The binder covers a largely helical surface on a putative DNA-binding, helix-turn-helix domain protein from Agrobacterium pusense. This surface mixes hydrophobic side chains with charged and small polar ones.

Target sequence: MTKETKIFREWSFAQKRDEWMRRLASVPERDIASGAKLVGFRLTLYMHEWKRRAHPGYDQLGSDCGMGARVVQTHTKALEKAGWIEVRRRRNIGNTYWLRYPWERDPFSEQEYDNGTGVPLVTEP

Starting minibinder, 67 residues: MLDELLEEFANRSSNDPIARAYLRVGRKRYKNPDTALLLGMMMYYSYGGKDLSKSPEEIAKEFEKSM

Folding the sequences together gives this model.
Amino acid sequence: MTKETKIFREWSFAQKRDEWMRRLASVPERDIASGAKLVGFRLTLYMHEWKRRAHPGYDQLGSDCGMGARVVQTHTKALEKAGWIEVRRRRNIGNTYWLRYPWERDPFSEQEYDNGTGVPLVTEP
Amino acid sequence: MLDELLEEFANRSSNDPIARAYLRVGRKRYKNPDTALLLGMMMYYSYGGKDLSKSPEEIAKEFEKSM
Repeated sequence: MTKETKIFREWSFAQKRDEWMRRLASVPERDIASGAKLVGFRLTLYMHEWKRRAHPGYDQLGSDCGMGARVVQTHTKALEKAGWIEVRRRRNIGNTYWLRYPWERDPFSEQEYDNGTGVPLVTEP
Repeated sequence: MLDELLEEFANRSSNDPIARAYLRVGRKRYKNPDTALLLGMMMYYSYGGKDLSKSPEEIAKEFEKSM
């Protein structure tokens, strides 16, 4: 069966998110704690095809995950360090989160154009 | 598409007692049905269907300790 003949960058957001969740769930707990995986899964529920990013504050994310705000903050840092999300932290504005795909050989294979809901510009070398 | 994945897992839990046990853990933990289903699905994909020496309930207890 060759249903996945498209290259990854041509996948829909739903297809990318499903693969992201499946792969994240398979990471050993010693590498990514189960709580961090739950936070990652919950972040995907704020996202969809037209808005592939999320803006929950720590209080909202913590409430939605059944965790303290400081706990979810620690988990988002763990996901970010492992390459599973990108986080932009802006004082007085809040955090923005994007999915990243650490198993993909080309980290820039994902192109997401925003007619109001796009991917942040990453210009750092 | 998220709805399709969640619906697939919910359907599997009808016929798979391991998936059902993980879904029950998620529902006990969260009132939000989508979050409850995601927790159950995450546990199932992490541990379900593998040759584990522990029951789903034991795994769920350990899982919650790491949250």

All structures and effects on binding described here are computed by a prediction model, and none is measured in the laboratory. Each round mutates the reference, the best design so far, and is judged against it.

## Round 1: E64V

E64V in helix 4 of the binder is predicted to strongly favor binding. The starting design cannot be placed reliably on the target, and V64 makes no consistent target contact, so contacts do not explain the gain. An indirect effect on how the binder's helices pack is possible. The mutant becomes the reference.

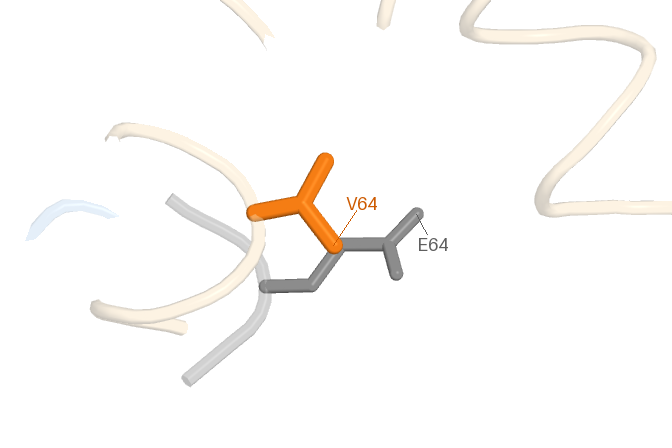
E64V, with the old side chain gray and the new one orange; target residues, blue in close-ups, are too distant to be drawn here. Here and below, any dashes link polar atoms that lie close in one sampled model; the description keeps to bonds found in a majority of the models.

## Round 2: R29Q

The R29Q mutant is expected to bind about as well as the reference. R29, in helix 2, only grazes target G66, and glutamine finds no lasting partner. Binder R12 also loses its like-charge approach to target R22, without evident benefit. The reference stands.

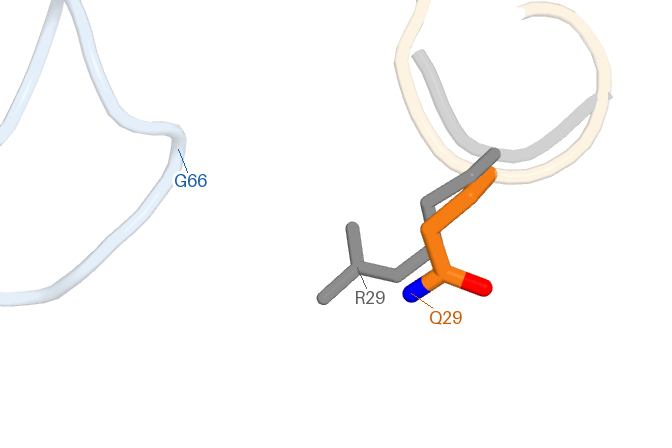
R29Q beside target G66.

## Round 3: S46A/M67I

S46A/M67I appears to improve modelled binding. In helix 3, S46 hydrogen-bonds to the backbone of target A25, whereas A46 packs against that residue, pairing small nonpolar groups. At the binder's C terminus, methionine touches target S34, G35 and L38, while isoleucine keeps only S34. Binder M41 also loses its packing against target M21. The gain thus comes despite lost contacts, and neither mutation can be credited alone. Both are carried forward.

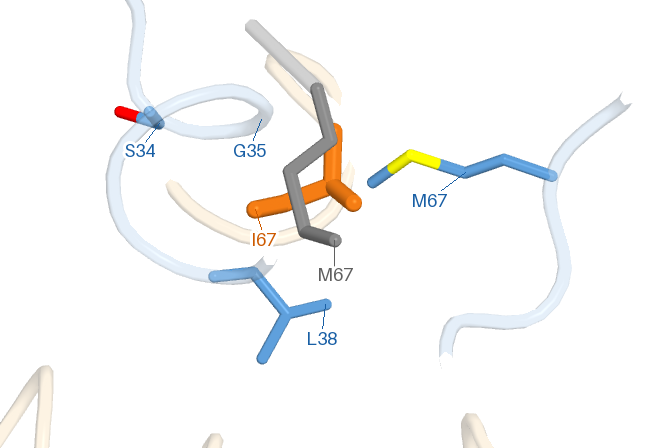
Binder M67I with target S34, G35, L38 and the target's own M67.

## Round 4: Y30A/I67G

With Y30A/I67G, predicted binding drops sharply, and no reliable complex emerges. In the reference, binder loop residue Y30 rests on target L38 and hydrogen-bonds to the backbone of target C65, while I67 meets target S34. Trimming both side chains probably removes support at both places. The pair is discarded.

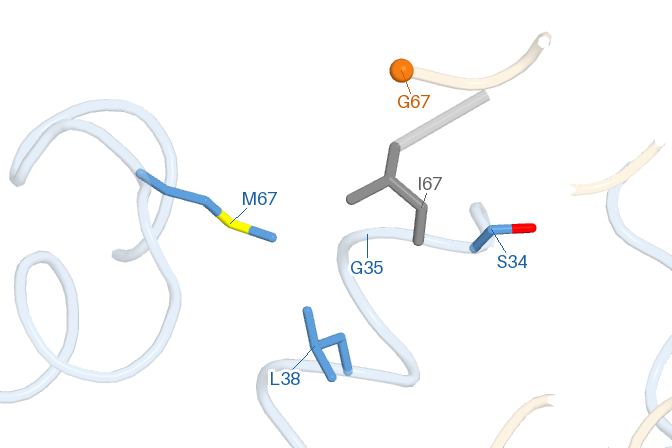
I67G overlaid on the reference pose, near target S34, G35 and L38.

## Round 5: D3W/Y45E

The D3W/Y45E variant is computed to bind far less strongly than the reference, with no dependable placement. Binder D3 forms a salt bridge with target R17 and touches L45. Y45, in helix 3, hydrogen-bonds to target D18 and lies against M21, R22 and F41. Tryptophan cannot keep the salt bridge, and glutamate would bring negative charge to a partly nonpolar patch beside D18. Either may be responsible, and neither is kept.

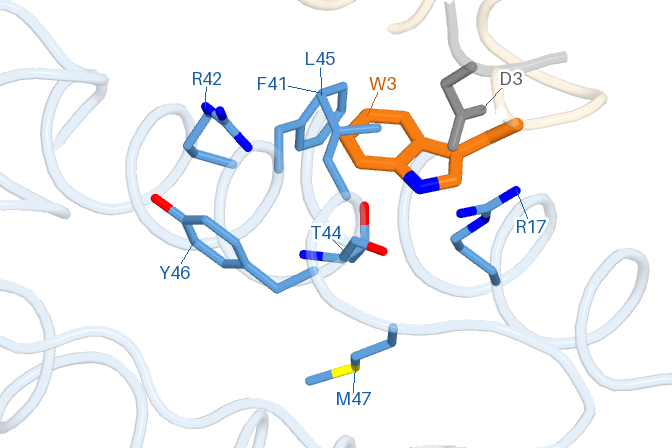
D3W overlaid on the reference pose, with target residues including R17, T44 and L45.

## Round 6: Y45D/A46V

As for Y45D/A46V, the binder ends up binding much worse in the prediction, and its position is uncertain. Aspartate lacks the ring that spans target M21, R22 and F41, and the branched valine may crowd target A25. Their effects cannot be separated, and the reference is unchanged.

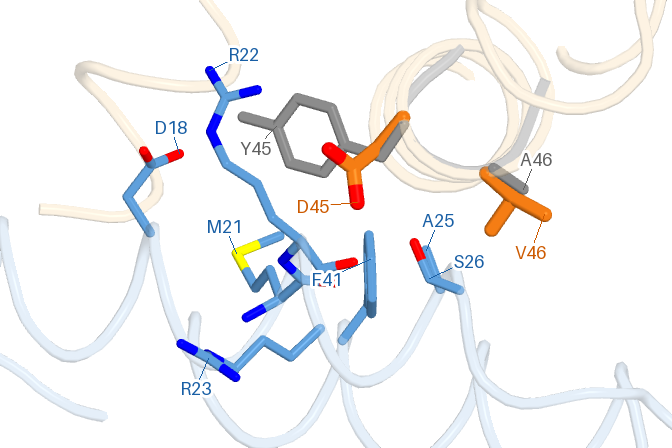
Y45D/A46V superimposed on the reference pose, near target D18, M21, R22, A25 and F41.

## Round 7: F63I

F63I in helix 4 favors binding, according to the model. Phenylalanine packs against target S34, whereas isoleucine only brushes E29 and S34. Binder M42 gains contact with S34, and binder S66 loses its hydrogen bond to it. The smaller hydrophobic side chain may let neighboring residues settle better against the target. I63 enters the reference.

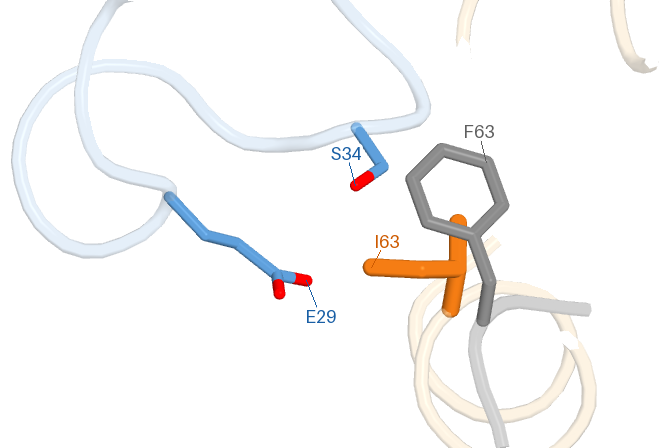
F63I with target E29 and S34.

## Round 8: D3Y/L38D

The D3Y/L38D mutant is expected to bind far less avidly than the reference, and it has no well-defined pose. Binder L38, in helix 3, sits against target F41, R42 and L45. Aspartate probably suits this mostly hydrophobic patch poorly despite the arginine, but D3Y also removes the charge that pairs with target R17. Both mutations are dropped.

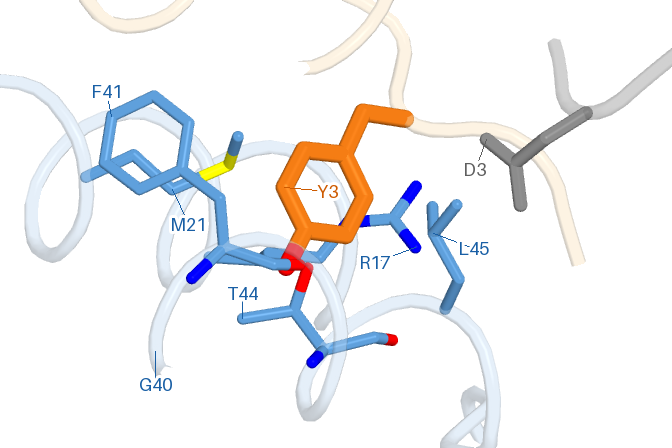
D3Y overlaid on the reference pose, near target R17, M21, F41, T44 and L45.

## Round 9: L5R/Y30L

L5R/Y30L appears to improve computed binding. In helix 1, L5 packs against target R17, D18 and M21. Arginine keeps the R17 and M21 contacts and adds hydrogen bonds to the side chain and backbone of target T44, which may outweigh its repulsion from R17.

L30 only skims target L38 and C65, giving up the tyrosine's packing and backbone hydrogen bond. Nearby, however, binder N32 gains a hydrogen bond to target R42, and binder T35 settles against target L38 and D64. Binder D3 loses its salt bridge, M42 its contact with target S34, and R12 its like-charge approach to target R22. The pair is carried forward, with individual contributions unresolved.

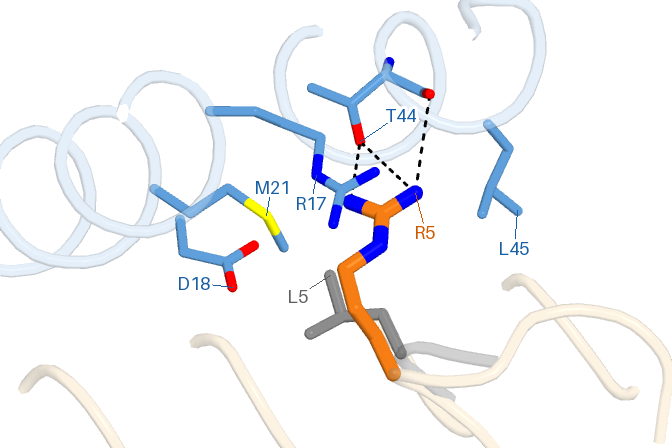
L5R with target R17, D18, M21, T44 and L45.

## Round 10: L6W

With L6W, binding drops, per the model. Leucine in helix 1 touches target L45, and tryptophan also reaches R17 and M21. Binder D3 regains its salt bridge but leaves L45, while the hydrogen bonds from R5 to the target T44 backbone and from N32 to target R42 disappear. The bulky ring seems to gain contacts at the expense of others. L6 stays.

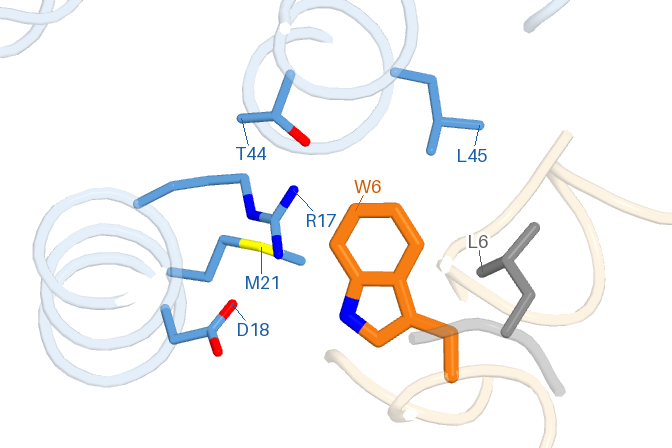
L6W near target R17, M21, T44 and L45.

## Round 11: D34N

The D34N variant is predicted to bind much less strongly than the reference. D34, in helix 3, lightly touches target R42 and L45, and asparagine holds no stable contact. Binder R5 loses its hydrogen bonds to target T44, as does N32 to target R42. The negative charge may complement R42 or stabilize the start of its own helix. D34 is retained.

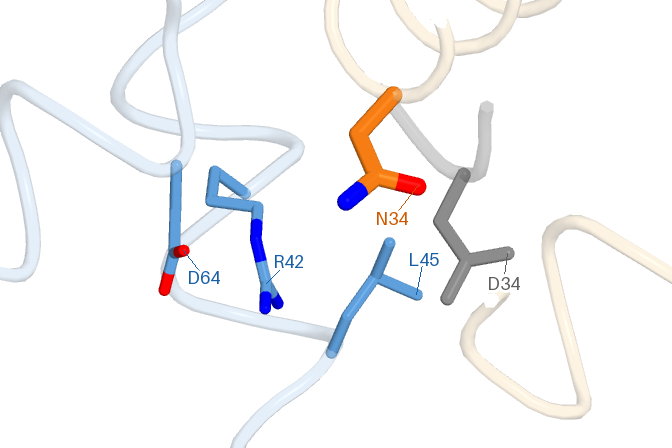
D34N with target R42, L45 and D64.

## Round 12: I63S

As for I63S, the binder ends up with far worse predicted binding. Isoleucine grazes target E29 and S34, serine grazes only S34, and the hydrogen bond from binder N32 to target R42 is lost. These changes hardly account for so large a fall, suggesting that a hydrophobic residue here supports the binder's fold. The mutation is discarded.

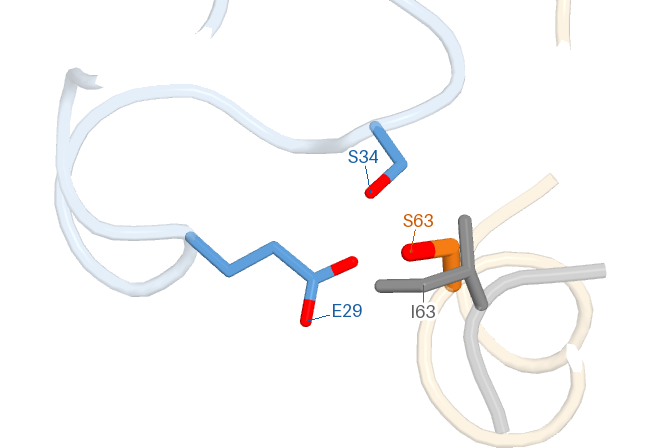
I63S beside target E29 and S34.

## Round 13: M42L

M42L in helix 3 is computed to disfavor binding. Leucine keeps methionine's contacts with target K37, L38 and F41 and adds A25, so lost contacts are not the explanation. The flexible, unbranched methionine may simply fit this surface better, and it remains in the reference.

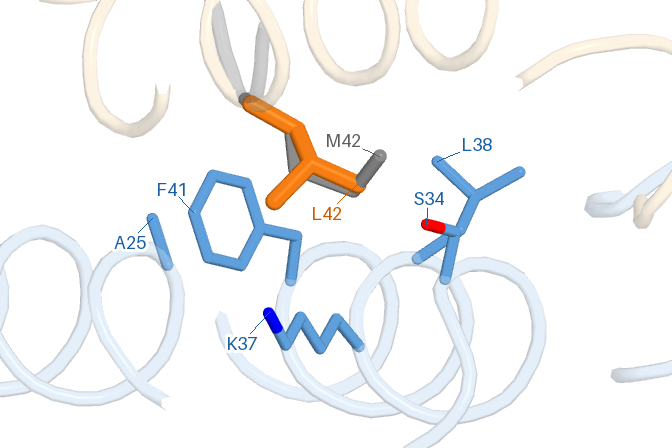
M42L among target A25, S34, K37, L38 and F41.

## Round 14: L39E/M41F

The L39E/M41F mutant should, by prediction, bind far less avidly than the reference, and it cannot be positioned with confidence. In helix 3, L39 packs against target L38, while M41 just reaches target M21 and F41. Glutamate would set a charge against a leucine, and the rigid phenylalanine may disturb local packing. Neither effect is isolated, and the pair is dropped.

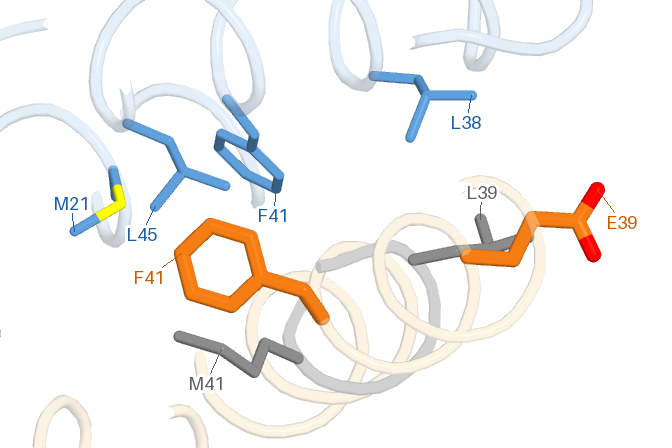
L39E/M41F with target M21, L38, F41 and L45.

## Round 15: I67A

I67A appears to impair modelled binding severely. Alanine loses the terminal contact with target S34, and the binder shifts. Binder Y45 gains packing against target D18, but D3 leaves target L45, and R5 loses both target M21 and its bond to the T44 backbone. A large hydrophobic terminal residue may help hold the whole binder in register. I67 stays.

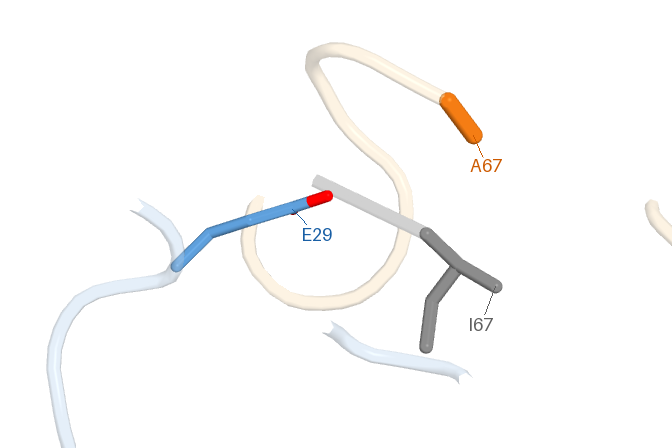
I67A near target E29, with the reference binder overlaid on the new pose.

## Round 16: L30V/Y45E

With L30V/Y45E, computed binding falls steeply, leaving no trustworthy pose. Binder L30 has only marginal contact with target L38 and C65, whereas Y45 covers target M21, R22 and F41. Loss of the aromatic ring is the likelier cause, in line with rounds 5 and 6, although each of these rounds includes a second mutation. The reference stands.

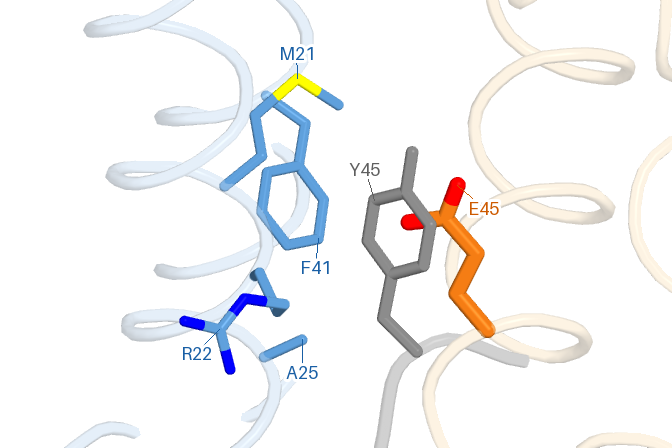
Y45E with target M21, R22, A25 and F41.

## Round 17: A46Q/I63D

The A46Q/I63D variant is predicted to bind far less strongly than the reference. Q46 still meets target A25 and D63 still brushes target E29 and S34, though binder R5 loses its bond to the target T44 backbone. The contacts explain little. Given round 12, loss of hydrophobic character at binder position 63 is a plausible cause, and the longer glutamine may add strain. Neither mutation is kept.

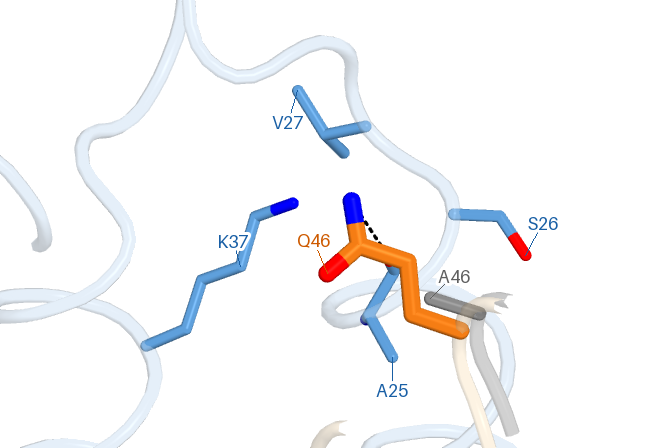
A46Q with target A25, S26, V27 and K37.

## Final design

The best design is the reference from round 9, which carries L5R/Y30L/S46A/F63I/E64V/M67I. It has a confidently modelled interface and is predicted to bind far better than the starting design.

Final sequence: MLDERLEEFANRSSNDPIARAYLRVGRKRLKNPDTALLLGMMMYYAYGGKDLSKSPEEIAKEIVKSI

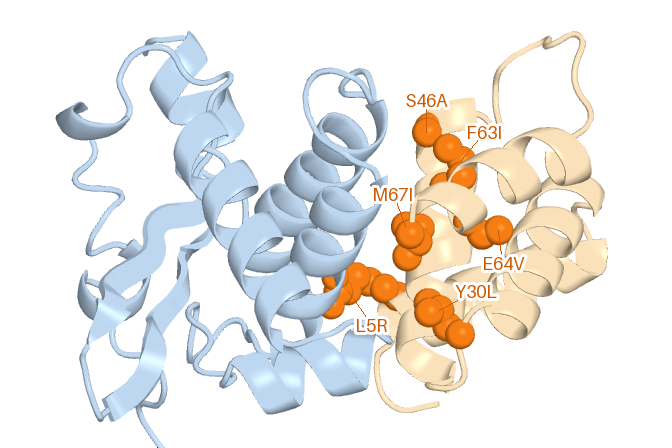
The final complex, with the target pale blue, the binder pale orange and side chains that differ from the start as orange spheres.

## What the predictions favor

The predictions favor a hydrophobic face on binder helix 3. It places leucines at positions 38 and 39 against target F41, L45 and L38, and methionine rather than leucine at 42 against target K37, L38 and F41. Tyrosine at 45 covers target M21, R22 and F41, and a small residue at 46 meets target A25. Except at position 42, this evidence comes from paired mutations.

Polar contacts border this face: binder R5 hydrogen-bonds to target T44, N32 and T35 to target R42, T35 to the target D64 backbone, and S66 to target E29. Binder D3 and L6 add packing against target L45. Positions with little or no direct contact also matter, with the model preferring aspartate at binder position 34, valine at 64, and isoleucine at 63 and 67.

The predictions argue against acidic residues on the hydrophobic face, tryptophan at binder position 6, neutralizing D34, a polar residue at 63 and a very small one at 67.